Engineer: The site on this bacterial DUF4258 domain-containing protein mixes charged and aromatic loop residues with hydrophobic side chains on strands. How does an antibody Fv cover the greasy parts while giving the charges partners in place of water?

The target sequence is: MRLAGRHLTRDEIFGAVDSYEVIESYPDDKYLPSYLAWAAQGGGAFHVLFAIDIEADHVSVVTAYRPDASDWESDLKTRRRKS

The starting Fv is: VH: EVQLVQSGAEVKKPGSSVKVSCKASGGSINDYEYSWVRQAPGQGLEWMGGIIHMFGLVNYAQKFQGRVTITADESTSTAYMELSSLRSEDTAVYYCARLYWENSPEEEPSWGQGTLVTVSS VL: NFMLTQPHSVSESPGKTVTISCTRSSGSIGKVNVYWYQQRPGSAPTTVIYRNNNRPSGVPDRFSGSIDSSSNSASLTISGLKTEDEADYYCQSGDPSTRDEVFGGGTKLTVL

Computed backbone of the complex, before any changes:
Amino acid sequence: MRLAGRHLTRDEIFGAVDSYEVIESYPDDKYLPSYLAWAAQGGGAFHVLFAIDIEADHVSVVTAYRPDASDWESDLKTRRRKS
Amino acid sequence: EVQLVQSGAEVKKPGSSVKVSCKASGGSINDYEYSWVRQAPGQGLEWMGGIIHMFGLVNYAQKFQGRVTITADESTSTAYMELSSLRSEDTAVYYCARLYWENSPEEEPSWGQGTLVTVSS
Amino acid sequence: NFMLTQPHSVSESPGKTVTISCTRSSGSIGKVNVYWYQQRPGSAPTTVIYRNNNRPSGVPDRFSGSIDSSSNSASLTISGLKTEDEADYYCQSGDPSTRDEVFGGGTKLTVL
């Protein structure tokens, strides 16, 4: 697991699980189907990328990071368009 | 069509390092996975590692773990691969390739032109 | 990790059909997309098939890709062979658990 630009502890990632909201889906990922979730953390938010192995009935955290406002709208759930 | 332009050929001494650049003519670096692949003379293609910059996600082939560093610079749309502790067997053409990693099923991998790195005393 | 095994070489006459196989040693071939690259001597690879069976713009429809789950293999089929098809061909897929990319060893196609 890799944390981009900021430290997120294992307790912070899993402690926010009740708040997870899937904001993007990558069912055609070249590896496993994966999903990007928004997660609330106190007064802020972070993103978690999950991969799902349906055959193994297993979900794993690929990475977690604090989203950069330059890439995301103010809700931190909608990707800003890049052309 | 996107073009990936790599830095020029290099001649290096054993024990030194080389850093190869790969600049894209279009698209945001955050939308793509970049892969580094090398080919020694007369040999096949060998994956070295890759990066999905938006997630800070970097994967290295086990063979190169500890010697290779892959980075990206969003402001210049450039990916980099640095290989340290060079040996003569690292003489190869180094390629970058990129693929759209999210919901864009119409784009095939694009390849750079290759960068010859020659390691000789 | 897994391996992708290709024949070292294949040959066939102009106008005929050739199939190049790519067999995955472990894990399901169908779980992760397969890509095919063409490389002529002295040139960078180019993509001829992506995501199992899609052709990039400019690649002739005589190039096709397929997956056979029963043999755990992918195939590149080139019909109506032309002399310009003479090249090295590589398959590539990935390891879903490590996200490593894996290339086949390459197949030299000779058009006689």
């Amino acid at each position: 697991m890799r944390l981009a630009g900021r430290h997120l502890t294992r307790d912070e990632i899993f402690g926010a699980v009740d708040s997870y909201e899937v904001i993007e889906s990558y069912p055609d990922d070249k590896y496993l189907p994966s999903y990007l979730a928004w997660a609330a953390q106190g007064g802020g938010a972070f993103h978690v990328l999950f991969a799902i192995d349906i055959e193994a009935d297993h979900v794993s955290v690929v990475t977690a990071y604090r989203p950069d406002a330059s890439d995301w709208e103010s809700d931190l759930k909608t990707r800003r368009r890049k052309s | 069509e996107v073009q990936l332009v790599q830095s020029g050929a290099e001649v290096k001494k054993p024990g030194s390092s080389v850093k190869v650049s790969c600049k894209a003519s279009g698209g945001s670096i955050n939308d793509y996975e970049y892969s580094w692949v090398r080919q020694a003379p007369g040999q096949g293609l060998e994956w070295m590692g890759g990066i999905i910059h938006m997630f800070g996600l970097v994967n290295y082939a086990q063979k190169f773990q500890g010697r290779v560093t892959i980075t990206a610079d969003e402001s210049t749309s450039t990916a980099y691969m640095e290989l340290s502790s060079l040996r003569s067997e690292d003489t190869a053409v180094y390629y970058c390739a990129r693929l759209y990693w999210e919901n864009s099923p119409e784009e095939e991998p694009s390849w750079g032109q290759g960068t010859l790195v020659t390691v000789s005393s | 990790n897994f391996m992708l095994t290709q024949p070292h070489s294949v040959s066939e006459s102009p106008g005929k059909t050739v199939t190049i196989s790519c067999t995955r040693s472990s894990g399901s071939i169908g779980k992760v997309n397969v890509y095919w690259y063409q490389q002529r001597p002295g040139s960078a690879p180019t993509t001829v098939i992506y995501r199992n069976n899609n052709r990039p713009s400019g690649v002739p429809d005589r190039f096709s890709g397929s997956i056979d789950s029963s043999s755990n293999s992918a195939s590149l089929t080139i019909s109506g062979l032309k002399t310009e098809d003479e090249a090295d061909y590589y398959c590539q897929s990935g390891d879903p658990s490590t996200r490593d990319e894996v290339f086949g060893g390459g197949t030299k196609l000779t058009v006689l």

Analyst: The structures and binding effects discussed here are computed predictions, not measurements. Numbering runs sequentially along each chain, with HC for heavy and LC for light. At the start, HC Phe55 lies against the target's strands, HC Glu33 and LC Glu101 pair with target Lys30, and LC side chains meet the surrounding loop. Each candidate is compared with the incumbent, the best design so far.

Engineer: True or false: LC R99L makes the Fv a weaker predicted binder.

Analyst: True, it is predicted to be weaker, and the start stays. In CDR-L3, Arg99 forms a salt bridge with target Asp29 and rests against target Tyr31, with a backbone hydrogen bond to it as well. Leucine cannot pair with a carboxylate, which may explain the loss, but the candidate cannot be placed reliably on the target.

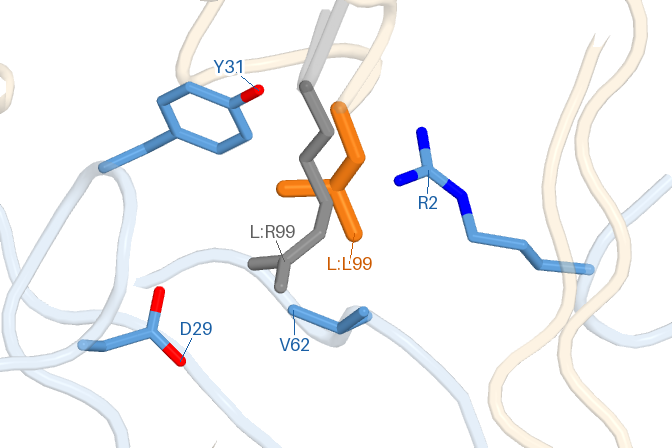
LC R99L is shown with the old side chain gray, the new one orange, and target Arg2, Asp29, Tyr31 and Val62 blue. The close-ups each come from a single predicted structure, whose polar contacts are dashed; some don't hold up in repeat predictions, and the text doesn't count them.

Engineer: Can HC V58Y with LC R99F be regarded as beneficial for engagement?

Analyst: No, the pair is predicted to be highly detrimental. Val58 in CDR-H2 only grazes target Arg2, while phenylalanine at LC 99 removes the charge facing target Asp29. No trustworthy arrangement emerges, and the blame cannot be divided.

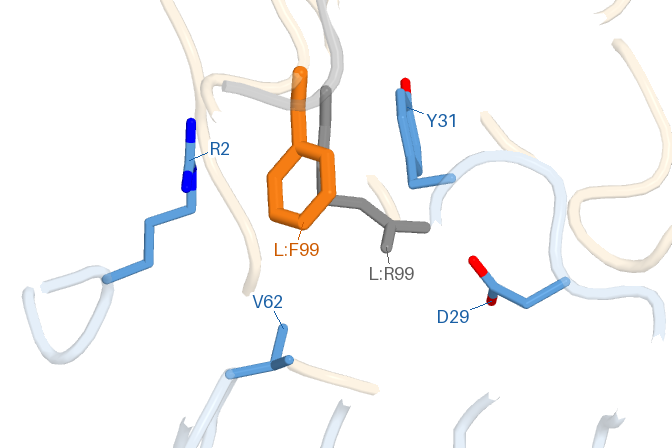
LC R99F is shown with target Arg2, Asp29, Tyr31 and Val62.

Engineer: Say whether LC P96Y with LC R99E raises binding.

Analyst: It doesn't; it lowers predicted binding. Pro96 in CDR-L3 sits against target Leu32, and glutamate at LC 99 would bring a negative charge toward target Asp29. Repulsion is plausible, though the new contacts are uncertain.

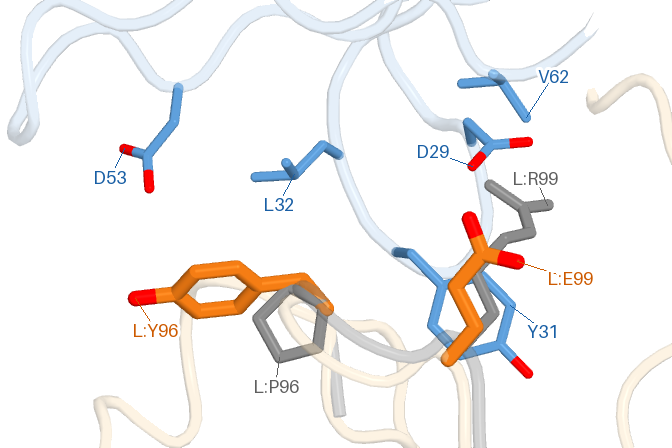
LC P96Y and R99E appear with target Asp29, Tyr31, Leu32, Asp53 and Val62.

Engineer: True or false: LC V32Y with LC R99W weakens binding.

Analyst: True, modelled binding is far weaker. Val32 in CDR-L1 and LC Arg99 both lean on target Tyr31. Large aromatics might crowd that ring, but there is no dependable structure to confirm it.

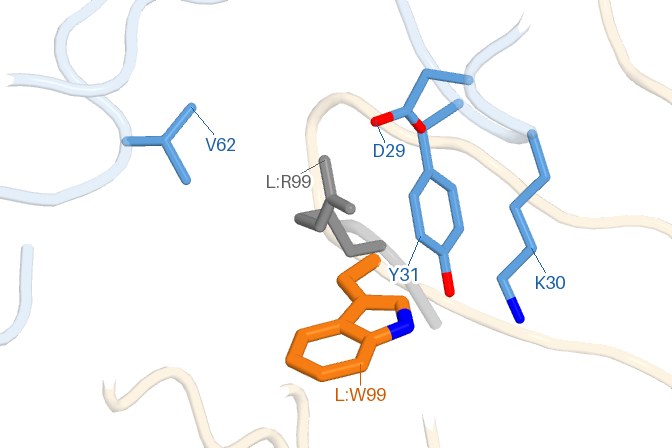
LC R99W is laid onto the earlier design's pose beside target Asp29, Lys30, Tyr31 and Val62.

Engineer: Can HC M54D with LC R99V be considered beneficial?

Analyst: No, the computed effect is severely detrimental. Met54 in CDR-H2 lies along target Arg79. Aspartate could in principle pair with that arginine, but valine gives up the charge at LC 99, and how the candidate would sit is unresolved.

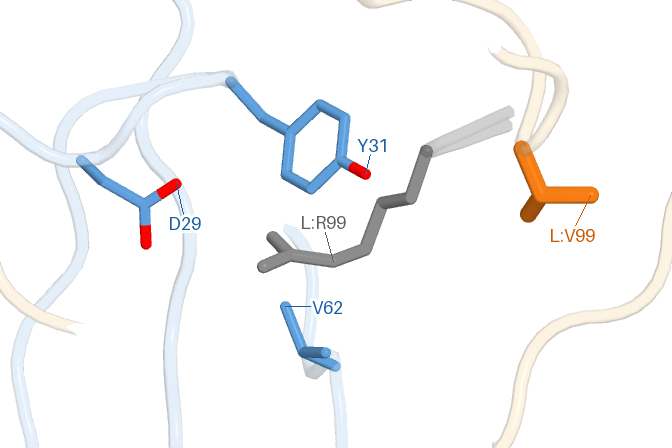
LC R99V is overlaid on the earlier design's pose with target Asp29, Tyr31 and Val62.

Engineer: Say whether HC D31Q raises binding.

Analyst: It doesn't; predicted binding is about flat. Neither residue at this CDR-H1 position keeps a steady hold on the target. Contacts appear elsewhere, with target Asp28, Asp29 and Lys30, but bring no clear benefit, so HC Asp31 stays.

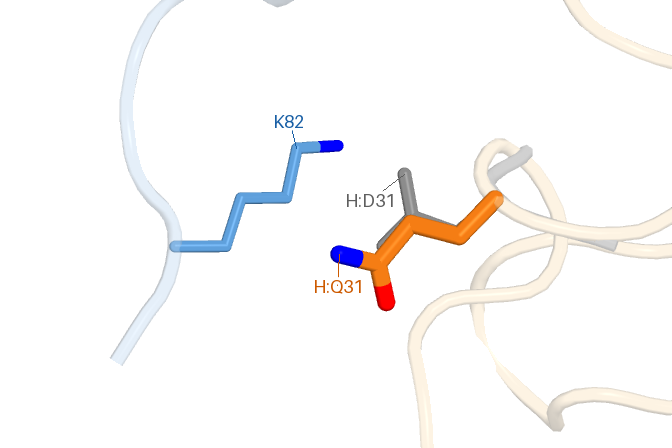
HC D31Q is shown with target Lys82.

Engineer: True or false: HC V58W with LC R99F makes a weaker binder.

Analyst: True, it is expected to be weaker, and the start remains the incumbent. Target Asp29 again loses its arginine partner. Alongside LC Phe99, tryptophan at HC 58 fares less badly than tyrosine, but neither complex is defined well enough to show why.

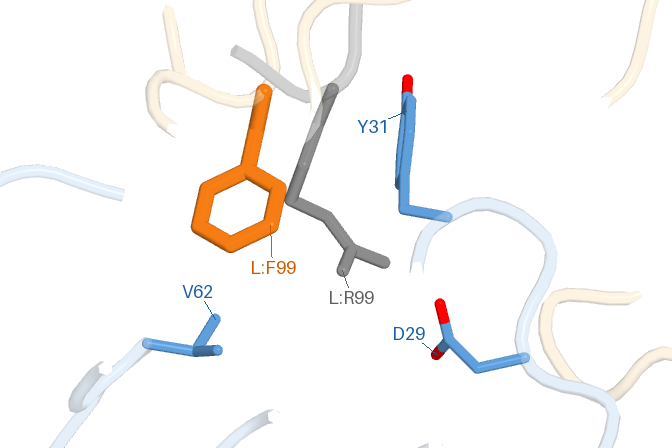
LC R99F appears with target Asp29, Tyr31 and Val62.

Engineer: Can HC M54I be regarded as beneficial for engagement?

Analyst: Yes, it is predicted to be beneficial, and this becomes the incumbent. Where methionine meets target Arg79, isoleucine also reaches target Asp71 and Trp72. HC Asn30 gains a backbone hydrogen bond with target Arg79, and HC Asp31 gains salt bridges to target Arg79 and Arg81, although HC Glu102 leaves target Tyr26. The stiffer, branched side chain probably fits these loops more snugly.

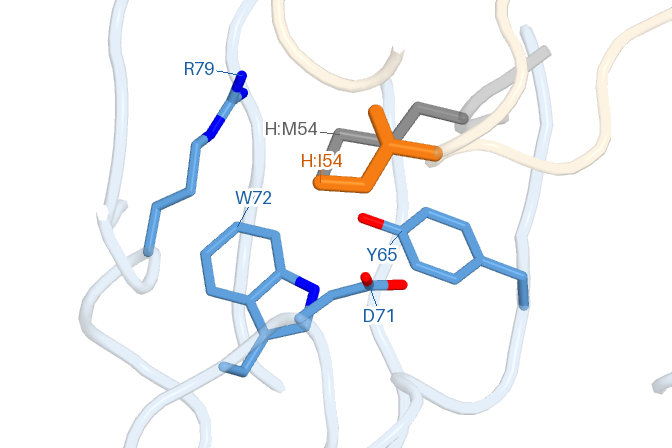
HC M54I is shown with target Tyr65, Asp71, Trp72 and Arg79.

Engineer: Say whether LC N33M with LC E101D raises binding.

Analyst: It does, by a large predicted margin, and both changes carry forward. In CDR-L1, Met33 gives up asparagine's hydrogen bond to the target Asp29 backbone but lies against target Asp28 and Lys30, keeping the backbone-to-backbone bond with that lysine. In CDR-L3, Asp101 preserves the salt bridge to target Lys30 and now touches and hydrogen-bonds to target Tyr31. Elsewhere, HC Leu57 meets target Val62, while HC Ile54 loses its packing with target Asp71 and LC Arg51 with target Asp28. This candidate alone cannot apportion the credit.

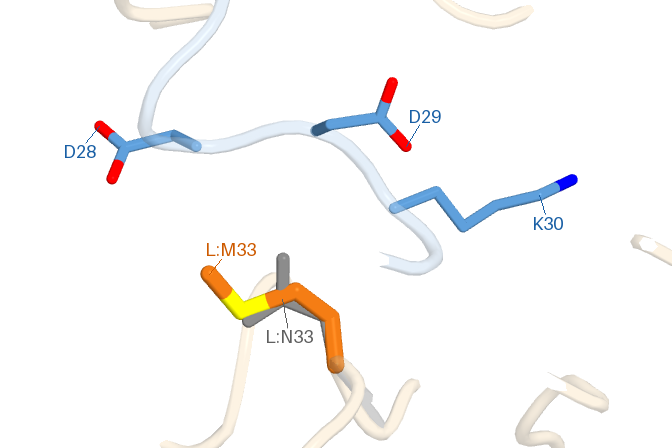
LC N33M is shown with target Asp28, Asp29 and Lys30.

Engineer: True or false: HC L99T with LC Y35W weakens binding.

Analyst: True, computed binding weakens, so both are dropped. Leu99 in CDR-H3 brushes target Lys30, whereas threonine makes no lasting contact. Trp35 in CDR-L1 meets that lysine as tyrosine does. LC Lys31 loses its contact with target Leu32, and LC Arg51 swaps its salt bridge with target Asp28 for a bond to its backbone, suggesting a disturbed fit around this loop.

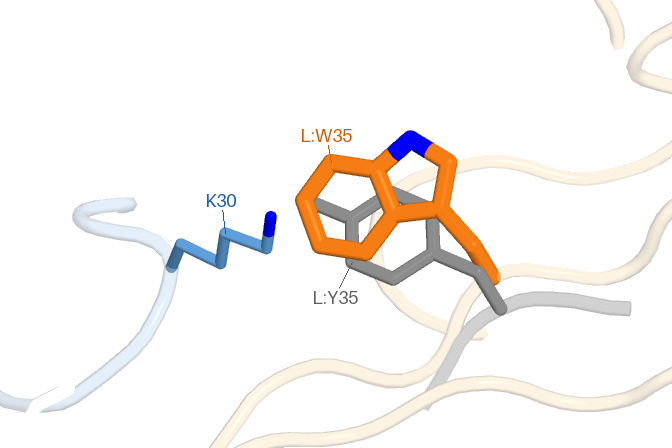
LC Y35W appears with target Lys30.

Engineer: Can HC W101L with HC N103Y be counted as beneficial?

Analyst: Yes, the predictions favor the pair, which gives the new incumbent. In CDR-H3, Trp101 covers target Tyr26 and Asp29, while leucine only skims target Tyr26 and Arg79. However, HC Tyr103 settles against target Asp28, which asparagine hardly reaches, and HC Glu102 regains target Tyr26. That packing may outweigh the lost tryptophan. LC Arg51 makes the same swap as in the previous candidate, so the swap alone explains neither result.

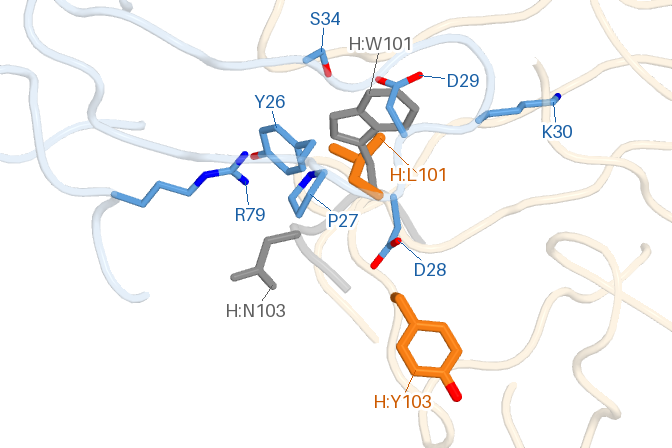
HC W101L and N103Y are shown with target residues including Tyr26, Asp28, Asp29 and Arg79.

Engineer: Say whether HC D31W with LC R99N raises binding.

Analyst: It doesn't; expected binding falls sharply. In the incumbent, HC Asp31 pairs with target Arg79, and LC Arg99 pairs with target Asp29 while touching target Tyr31 and Val62. Neutral replacements forfeit those salt bridges, a likely cause, though the candidate's placement is uncertain.

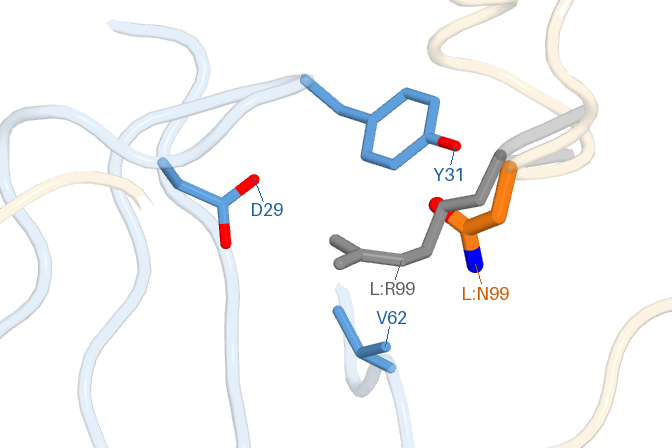
LC R99N is laid onto the earlier design's pose with target Asp29, Tyr31 and Val62.

Engineer: True or false: LC D101E makes the Fv a weaker binder.

Analyst: True, it is predicted to be weaker, so aspartate stays. This reversal isolates one of the earlier paired changes and shows that LC Asp101 matters in its own right. Both acids bridge to target Lys30 and hydrogen-bond to target Tyr31, so the contacts don't explain the gap. Perhaps the shorter chain costs less to hold in place.

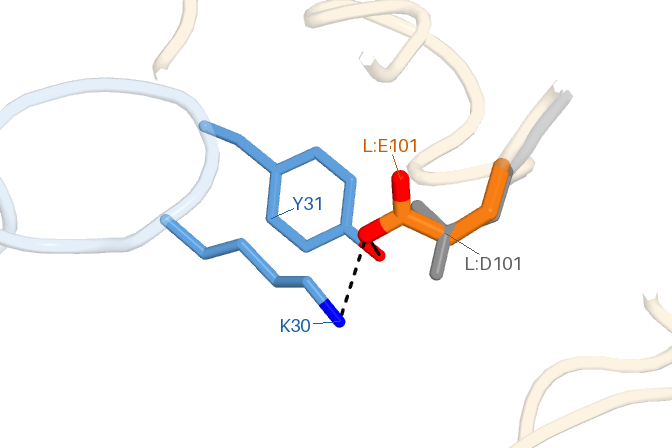
LC D101E is shown with target Lys30 and Tyr31.

Engineer: Can LC Y35G with LC D95P be regarded as beneficial?

Analyst: No, the modelled effect is strongly detrimental. Glycine removes the ring that meets target Lys30. Asp95 in CDR-L3 has only glancing contact with target Tyr31, but proline could distort the CDR's backbone. Both explanations are tentative, as no reliable complex emerges.

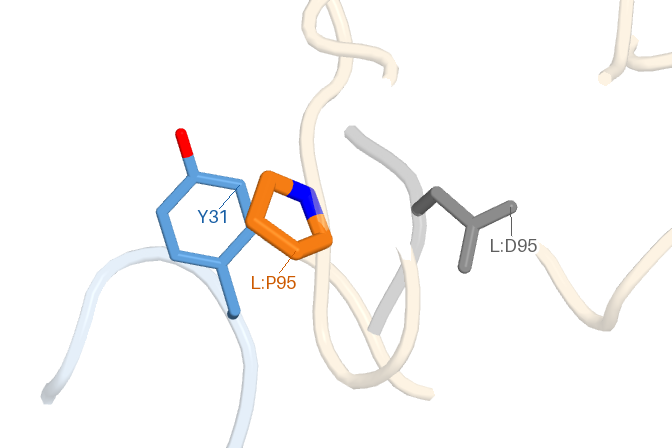
LC D95P is overlaid on the earlier design's pose beside target Tyr31.

Engineer: Say whether LC K31R with LC M33L raises binding.

Analyst: It doesn't; predicted binding hardly moves, and the incumbent stands. In CDR-L1, Arg31 keeps lysine's salt bridge to target Asp53, while its packing shifts from target Leu32 and Asp53 to Glu55. LC Leu33 sits more loosely than methionine by target Asp28 and Lys30. Either both changes are tolerated or their effects cancel.

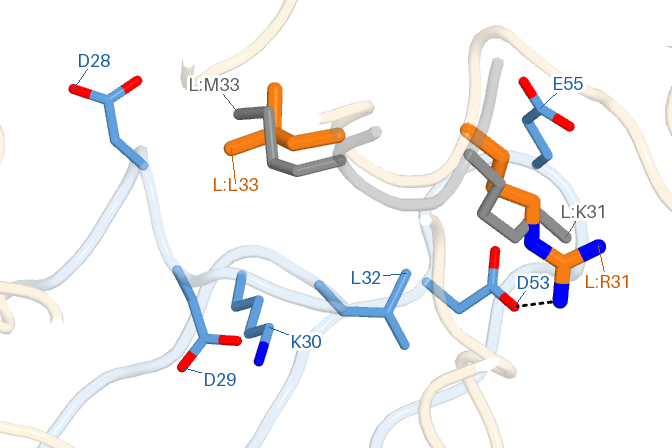
LC K31R and M33L appear with target Asp28, Asp29, Lys30, Leu32, Asp53 and Glu55.

Engineer: True or false: HC I54Y weakens binding.

Analyst: True, computed binding is much weaker. Tyrosine hydrogen-bonds to target Glu24 and Arg79 but loses isoleucine's contact with target Trp72. HC Asn30 also loses its bonds to target Asp71 and Arg79, and HC Asp31 its salt bridge to that arginine. The bulky ring seems to displace CDR-H1, costing more than the new bonds repay.

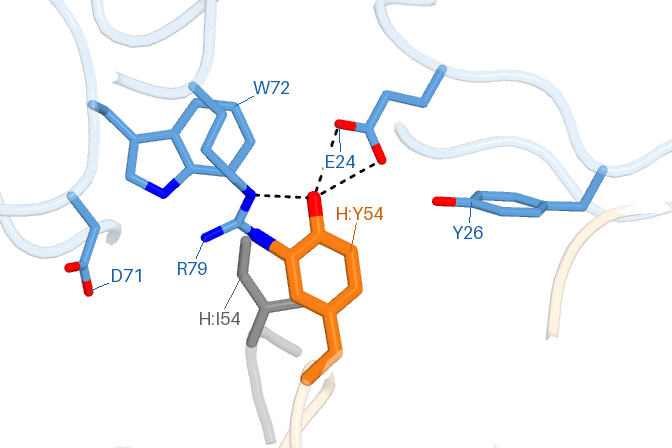
HC I54Y is shown with target Glu24, Tyr26, Asp71, Trp72 and Arg79.

Engineer: Can LC K31V be considered beneficial for engagement?

Analyst: No, it is predicted to be detrimental. Valine touches target Glu55 but gives up target Leu32 and the salt bridge to target Asp53, and closer contact between HC Leu99 and target Lys30 does not compensate. Since the candidate with arginine here keeps the bridge and holds level, positive charge is probably what counts.

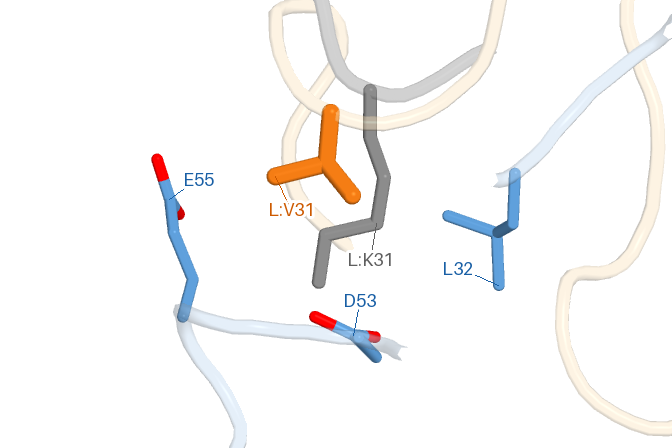
LC K31V appears with target Leu32, Asp53 and Glu55.

Engineer: Say whether LC M33Q with LC R99I raises binding.

Analyst: It doesn't; it greatly lowers predicted binding. Glutamine puts a polar amide where methionine lies against target Asp28 and Lys30, and isoleucine offers target Asp29 no charge. Either could contribute, and the new geometry is too uncertain to interpret.

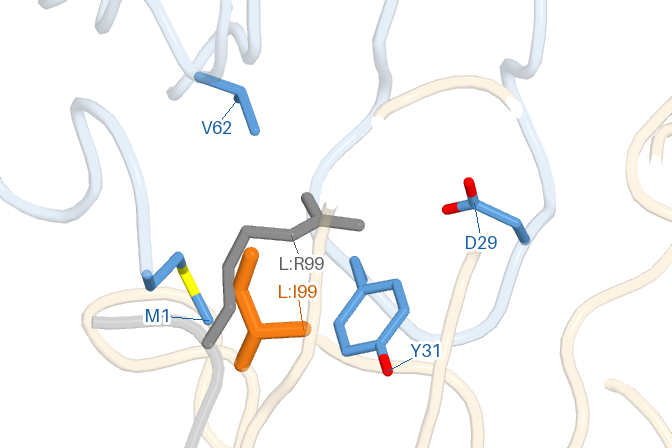
LC R99I is shown with target Met1, Asp29, Tyr31 and Val62.

Engineer: Which design ranks best overall?

Analyst: The incumbent carrying HC M54I, W101L and N103Y with LC N33M and E101D, which is predicted to bind far better than the start, through a confidently modelled interface.

Its sequence is: VH: EVQLVQSGAEVKKPGSSVKVSCKASGGSINDYEYSWVRQAPGQGLEWMGGIIHIFGLVNYAQKFQGRVTITADESTSTAYMELSSLRSEDTAVYYCARLYLEYSPEEEPSWGQGTLVTVSS VL: NFMLTQPHSVSESPGKTVTISCTRSSGSIGKVMVYWYQQRPGSAPTTVIYRNNNRPSGVPDRFSGSIDSSSNSASLTISGLKTEDEADYYCQSGDPSTRDDVFGGGTKLTVL

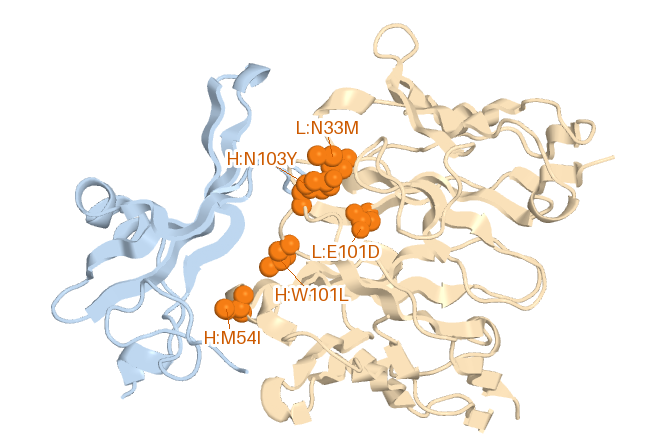
The whole final complex shows the target in pale blue, the binder in pale orange, and side chains that differ from the start as orange spheres.

Engineer: What does this target want from a binder?

Analyst: Around the target loop from Asp28 to Leu32, the predictions favor matched charges backed by close packing. LC Arg99 serves target Asp29 and Tyr31, while HC Glu33 and an acid at LC 101, preferably aspartate, hold target Lys30. LC Val32, Met33, Tyr35 and Pro96 and HC Tyr103 supply hydrophobic or aromatic surface, though no candidate isolates any of them. A positive side chain at LC 31 suits target Asp53.

On the heavy-chain side, they favor a compact, branched hydrophobe at HC 54 against target Trp72 and Arg79, with HC Asn30 and Asp31 as polar partners for that arginine. HC Phe55 covers target Tyr26, Leu36, Leu49 and Tyr65, and HC Leu57 covers target Val62 and Thr63, though neither position is varied.

They disfavor tyrosine at HC 54, valine at LC 31, and glycine at LC 35 combined with proline at LC 95. Most consistently, they disfavor replacing LC Arg99: every candidate lacking it is predicted to bind more weakly, although only the leucine change tests it alone.